A binder for this site on a MerR family transcriptional regulator from Alphaproteobacteria had to cover a mixed surface. Leucine, valine and aromatic side chains lay along the target's helices and connecting loop, interspersed with acidic groups that are costly to bury without a polar partner. Every structure and every verdict on binding here came from computation, not experiment.

Target sequence: MADDNKTYTEEEILAELRLVTRSQLSIWIREGMVRPQMQAGQPLFDEMDRTRIELISTLCHDFEVNDDALCVFLNYLDQVHTLRRDMTRLMRAIDQQPGAIRQAILDHWENS

Starting minibinder, 76 residues: MSDEEKLEKIYEKFKKKPKLAKKYFKKAFGEEDADIFDYYFNSPDLSPVEKAFFAILAILIYLAKDNPELLKYFLN

The predicted pose of the binder on its target:
């Protein structure tokens, strides 16, 4: 376990990200813009969550991006990550197939 | 309002603060590459949605610059 796998409590997030208020963070979690793990009824934020909160704060406070547009963008970002993950899983599954099967799959893809 | 129109508003917000947007590009890519990125940000060859995506990517790279695992996540 390395230090780059650190988790943060809500209090730690608010102390480090000074422009983020407790009220804002609660709204972002309720709206699904940030989805931390819940442990014993309390949110725990990993580094990805922290970076996502920083991004949301930057867009809201520095560029005055409204919540409506921000929600659409964040949904797009999540869809891109989901697609990349699914593609990686599919490619790994294809690599585990015998060569003839793998080649047949690749030939079909190229003709699509 | 469609999702595409909502995303286009993000680009409009970046256009209203071009010096701040360029500051994030410079922090993310360095001064030499930030000028190249700024050229494409104003290019007619990219849609407003694509330009918004590039600007937000620059912000993400800057925010993740000290965390190699986050950079790896976004690049893989």
């Amino acid at each position: 376990m390395a230090d780059d796998n650190k988790t943060y409590t809500e209090e730690e997030i608010l102390a480090e990200l000074r422009l983020v208020t407790r009220s804002q963070l609660s709204i972002w979690i309720r709206e699904g813009m940030v989805r931390p793990q819940m442990q014993a009824g309390q949110p725990l934020f990993d580094e990805m969550d922290r970076t996502r909160i920083e991004l949301i704060s930057t867009l809201c406070h520095d560029f005055e991006v409204n919540d409506d547009a921000l929600c659409v963008f964040l949904n797009y970002l999540d869809q891109v990550h989901t697609l990349r993950r699914d593609m990686t899983r599919l490619m790994r599954a294809i690599d585990q197939q015998p060569g003839a099967i793998r080649q047949a799959i690749l030939d079909h893809w190229e003709n699509s | 309002m469609s999702d595409e129109e909502k995303l286009e508003k993000i680009y409009e917000k970046f256009k209203k603060k071009p010096k701040l947007a360029k500051k994030y590009f410079k922090k993310a890519f360095g001064e030499e590459d930030a000028d190249i990125f700024d050229y494409y940000f104003n290019s007619p060859d990219l849609s407003p949605v694509e330009k918004a995506f590039f600007a937000i990517l620059a912000i993400l790279i800057y925010l993740a610059k000290d965390n190699p695992e986050l950079l790896k996540y976004f690049l893989n």

The starting design served as the current lead. Its helix 1 lay against the target from L59 to Y76, helix 2 gathered around target F63, helix 4 covered target L55 and F73, and helix 5 reached target M48 and R84.

The first variant, K17T/L20F, changed neighbouring contacts. Binder K17 had formed a salt bridge with target E64, hydrogen-bonded to the D62 backbone and leaned on F63, while binder L20 had touched D62 and F63. Predicted affinity fell sharply, and the binder could not be placed reliably. Threonine probably could not replace lysine's reach and charge, though the bulkier phenylalanine may also have interfered.

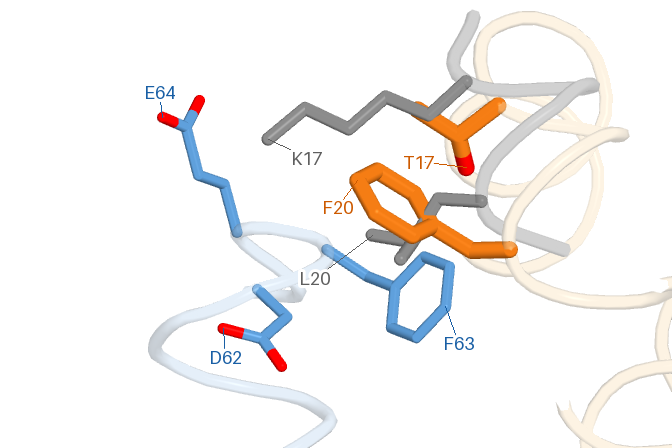
K17T/L20F beside target D62, F63 and E64, with old side chains in gray, new ones in orange and target residues in blue. Each close-up shows one of several predicted models, with close polar atoms joined by dashes; the text follows the consensus of the predictions, so the two can differ.

In Y24F/L70M/N76E, the original tyrosine had hydrogen-bonded to target D62 and touched T58 and F63. The leucine had rested on target E47, M48 and T51, and the asparagine had made a backbone hydrogen bond with target R84. This variant was expected to be a weaker binder. These contacts all survived except the bond to D62, making the missing hydroxyl a plausible cause, although it was not tested alone.

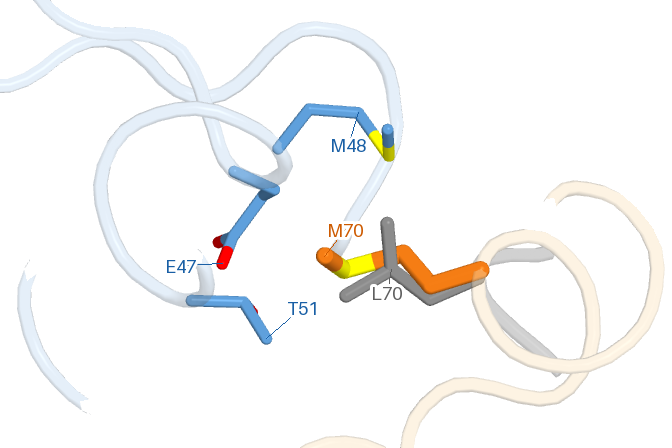
L70M beside target E47, M48 and T51.

K6M/I56Y/L70H spanned helices 1, 4 and 5. Binder K6 had lain against target D68, A69 and V72, I56 against target L55, L59 and F73, and L70 against target E47, M48 and T51. The predicted effect was strongly negative, and no dependable bound arrangement emerged. Tyrosine may have been too large and polar for the hydrophobic space around position 56, but the other substitutions could have contributed.

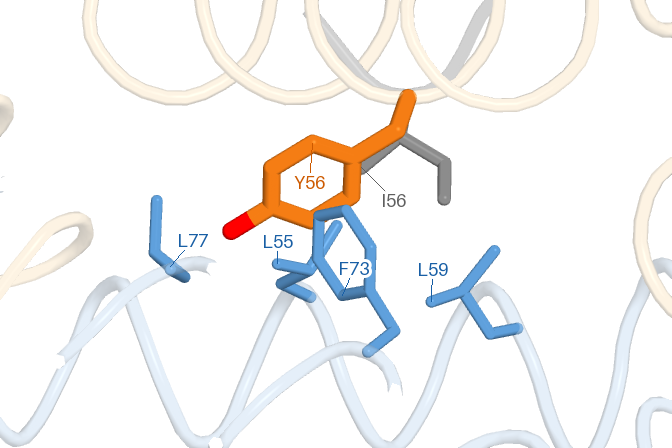
I56Y laid onto the earlier design's pose, with target L55, L59, F73 and L77.

I10T/A21P replaced an isoleucine touching target V65 and A69 and an alanine touching target F63. Computed binding went down steeply, leaving the binder's position uncertain. Proline could have distorted helix 2, and threonine would have brought a hydroxyl to a nonpolar contact.

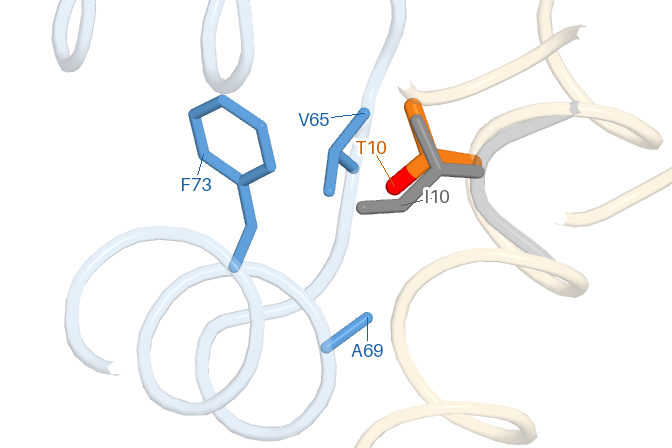
I10T superimposed on the earlier design's pose, with target V65, A69 and F73.

Before the D3Y/L20G substitutions, binder D3 had met target V72, and L20 had met target D62 and F63. The pair was predicted to impair binding severely. No trustworthy complex was obtained. Glycine removes the leucine side chain and tends to destabilize helices, a reasonable explanation that left the tyrosine's role unknown.

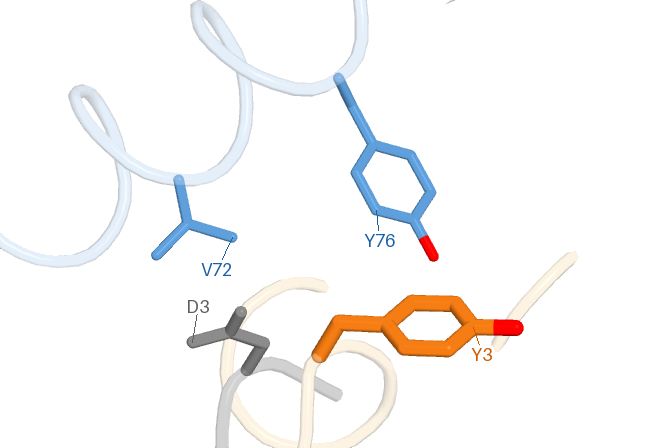
D3Y laid onto the earlier design's pose, with target V72 and Y76.

F14W/L20E/L60F altered hydrophobic contacts: binder F14 on target L59 and F63, L20 on target D62 and F63, and L60 on target L55. Predicted affinity fell. The binder shifted, with W14 only grazing target F63 and V65, E20 finding no lasting partner, and F60 touching target L55 and F73. Binder L57 and L63 gained contacts with target F73 and L59, respectively, while helix 1 lost some with target V65, A69 and F73. The larger rings may have pushed the binder out of register.

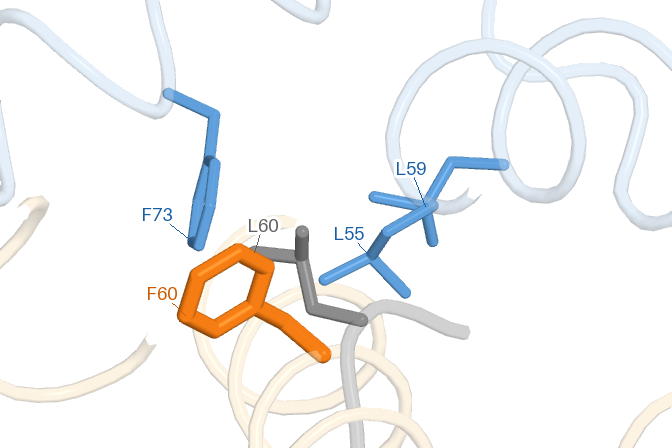
L60F with target L55, L59 and F73, the old binder laid onto the new pose.

Y40T/L60I paired a helix 3 position that had no stable target contact with the leucine resting on target L55. Computed binding went up, and this variant became the current lead. Binder I60 still touched L55, while F74 gained contact with target L77 and Y73 lost its backbone hydrogen bond with target R84. Subtle repacking may have helped, but neither substitution could be credited alone.

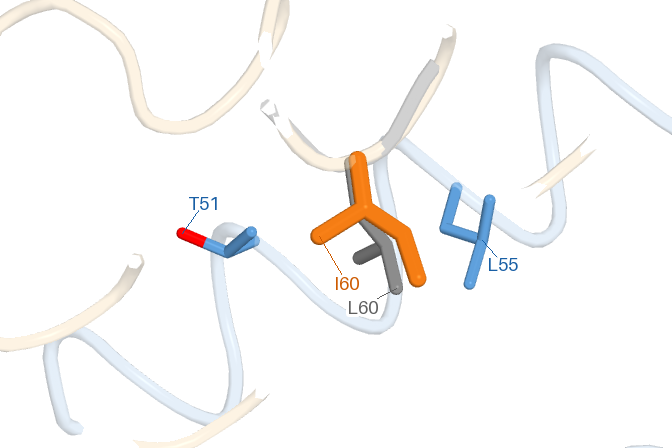
L60I beside target T51 and L55.

F14L/Y24V exchanged aromatic residues for aliphatic ones. Binder F14 had contacted target L59 and F63, while Y24 had contacted target T58 and F63 and hydrogen-bonded to D62. A much weaker binder was expected, and its placement was unresolved. The smaller side chains probably left F63 poorly enclosed, and valine had no hydroxyl to offer D62.

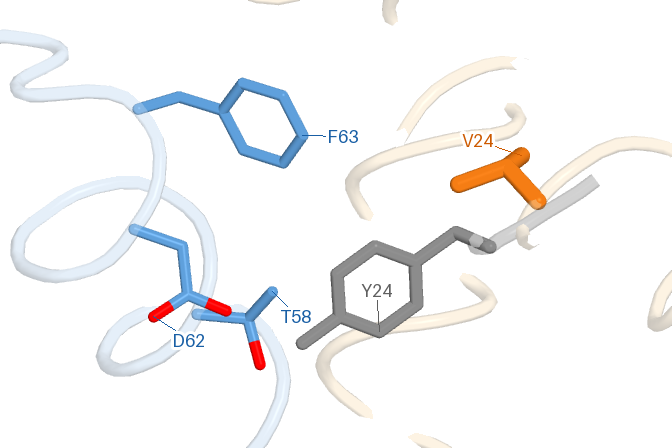
Y24V superimposed on the earlier design's pose, with target T58, D62 and F63.

In K13N/L75F, the lysine had lain along target E64 and V65, whereas the leucine had no regular target partner. The predicted effect was negative. Binder N13 hydrogen-bonded to the backbone of target F63 and E64, and F75 just brushed target R84. The new bonds may not have repaid the lost lysine packing, or the phenylalanine may have carried its own cost.

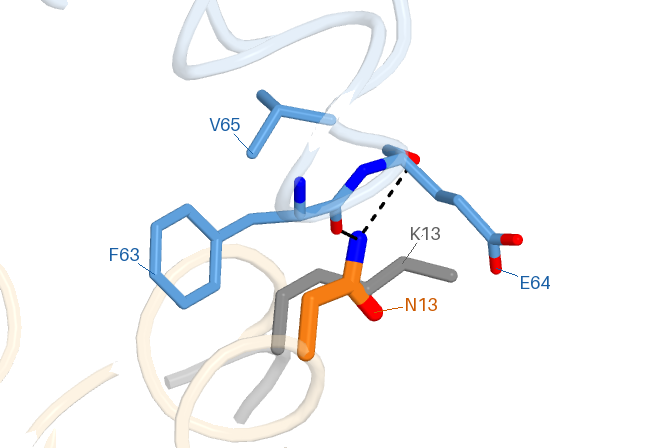
K13N beside target F63, E64 and V65.

F14Y/L20F/L63V changed binder F14, next to target L59 and F63; L20, next to target D62 and F63; and L63, next to target E54 and L55. Computed binding dropped far below that of the current lead, with no reliable complex to inspect. Crowding around target F63 was one possibility, consistent with the earlier variant containing L20F, and valine's shorter reach was another.

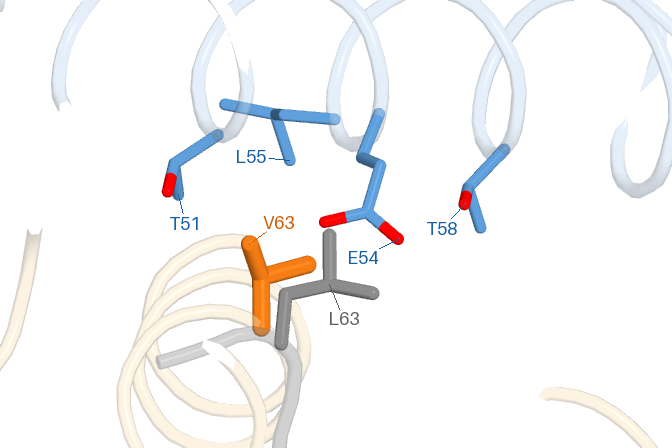
L63V laid onto the earlier design's pose, with target T51, E54, L55 and T58.

S2T/K13N combined a change at a serine lacking sustained target contact with replacement of the lysine on target E64 and V65. It was predicted to impair binding. Binder N13 again bonded to the backbone of target F63 and E64 without the lysine's packing, and T2 stayed unengaged. Those hydrogen bonds apparently did not guarantee a gain.

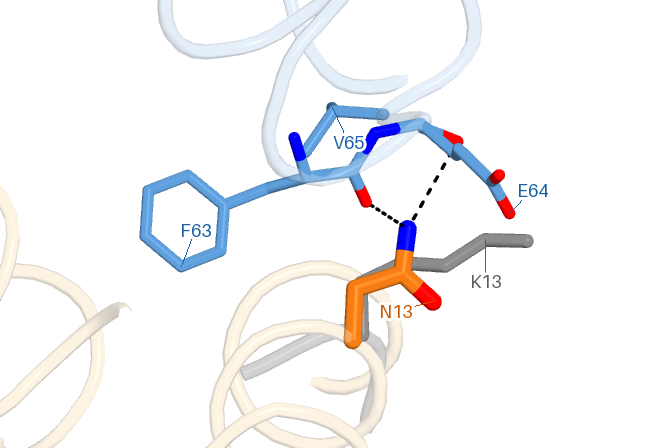
K13N with target residues F63, E64 and V65.

K13N/K16A/P48K replaced the same lysine on target E64 and V65, along with binder K16 and P48, neither of which had held a target contact. Predicted affinity rose, and all three substitutions entered the current lead. Here N13 both made the backbone bonds and nestled against target F63 and V65, while A16 and K48 remained unengaged. Those two helix-friendly residues may have seated the asparagine better or helped independently, which would fit its differing results in other combinations.

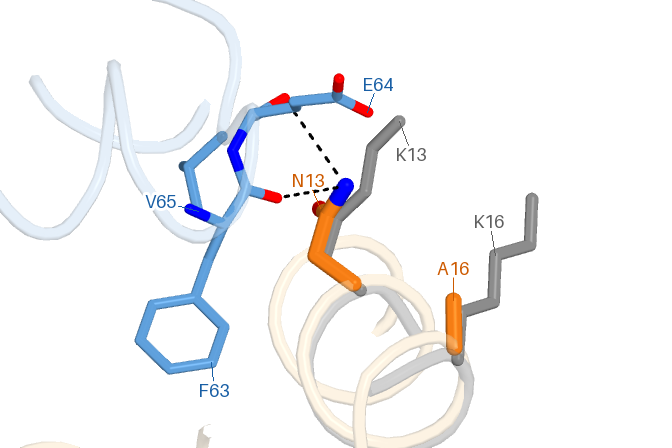
K13N/K16A beside target F63, E64 and V65.

M1P/K23E involved the binder's N-terminus and helix 2, at positions without persistent target contacts. The variant was predicted to improve binding and became the current lead. Neither new residue engaged the target, so the contacts did not explain the gain.

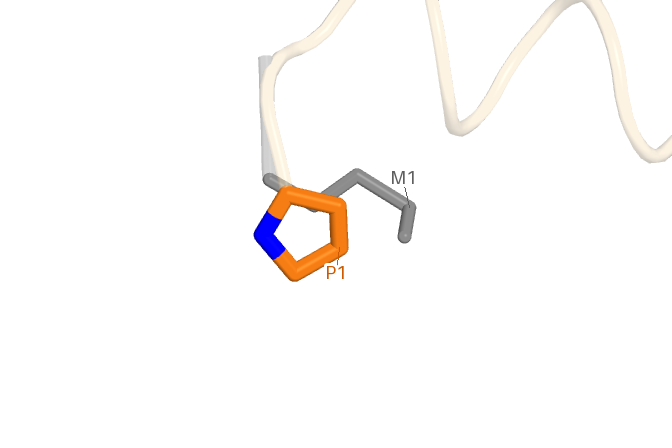
M1P, with no target residue near enough to draw.

K27M/L71K likewise changed residues without persistent target contacts, in helices 2 and 5. Computed binding went down sharply. Both new side chains stayed off the target, while binder I56 gained contact with target L59 and N76 stopped resting against target R84. These small changes hardly accounted for the drop; a disturbance of the binder's own fold was possible.

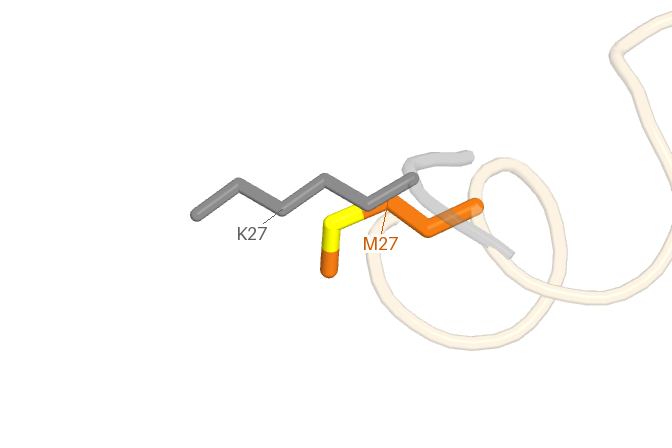
K27M, with no target residue near enough to draw.

In K9Q/L63Q, the lysine had no consistent target partner, and the leucine had touched target E54 and L55. Predicted affinity was essentially unchanged, so the current lead stayed. Binder Q63 kept the E54 contact and hydrogen-bonded to target T58 and the L55 backbone, while F74 lost its packing with target M48, and N76 with target R84. The polar gains may have balanced the packing losses.

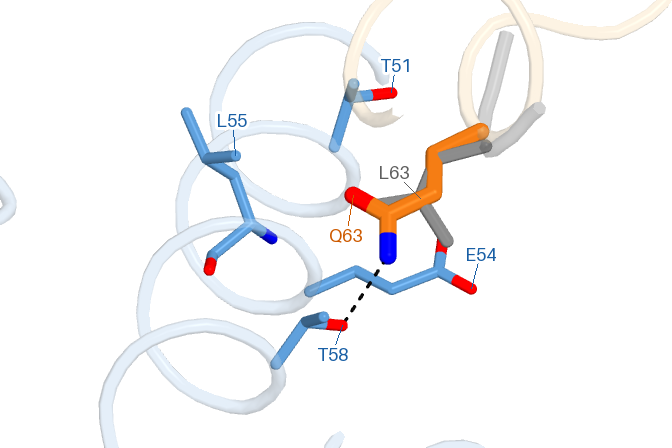
L63Q beside target T51, E54, L55 and T58.

L63N/N76P replaced that leucine on target E54 and L55, plus the terminal asparagine, which had touched target R84 and made a backbone hydrogen bond with it. The result was expected to be a weaker binder. N63 retained only target E54, and P76 had no lasting target contact. Asparagine was perhaps too short to bond as glutamine had, though losing R84 could also have mattered.

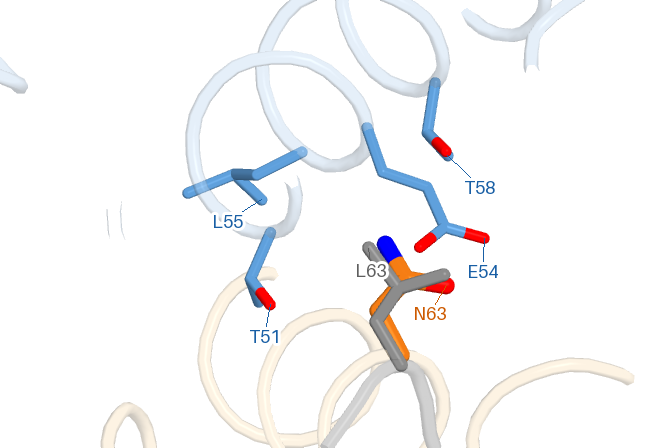
L63N beside target T51, E54, L55 and T58.

The best design overall carried M1P/K13N/K16A/K23E/Y40T/P48K/L60I. Its predicted binding was far better than that of the starting design, and its interface was modelled with confidence.

Final sequence: PSDEEKLEKIYENFKAKPKLAKEYFKKAFGEEDADIFDYTFNSPDLSKVEKAFFAILAIIIYLAKDNPELLKYFLN

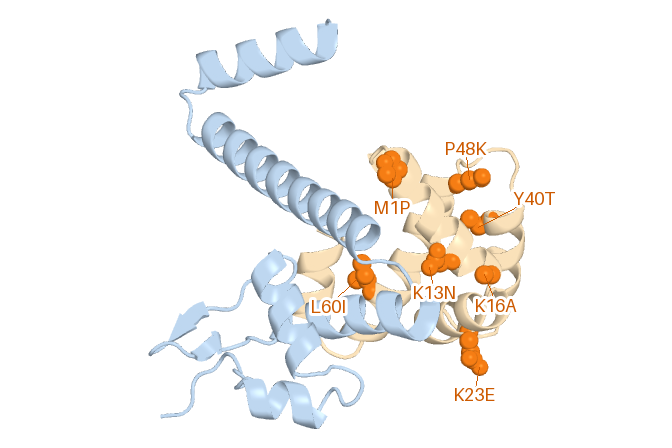
The whole final complex, with the target in pale blue, the binder in pale orange and side chains that differ from the start as orange spheres.

Taken together, the predictions favored a close fit around target F63, supplied by binder F14, L20, A21, Y24 and I59. Polar groups bordered it: the Y24 hydroxyl met target D62, the long, positive K17 met target E64, and N13 bonded to the target backbone, though it was favored only alongside K16A/P48K. Hydrophobic side chains carried much of the remainder, with binder L7, F53 and I56 on target F73, I10 on target V65 and A69, and I59 and I60 on target L55. Binder L70, Y73 and F74 surrounded target M48, and N76 held target R84. Binder position 63 accepted leucine or, alongside K9Q, glutamine.

The predictions disfavored variants that resized the residues around target F63, removed the polar partners of target D62 or E64, put aromatic rings at binder positions 56 or 60, shortened position 63, or introduced glycine or proline into helix 2. Positions outside the interface also moved computed binding in both directions. Because every variant combined substitutions, these preferences were firmer for the combinations than for any single residue.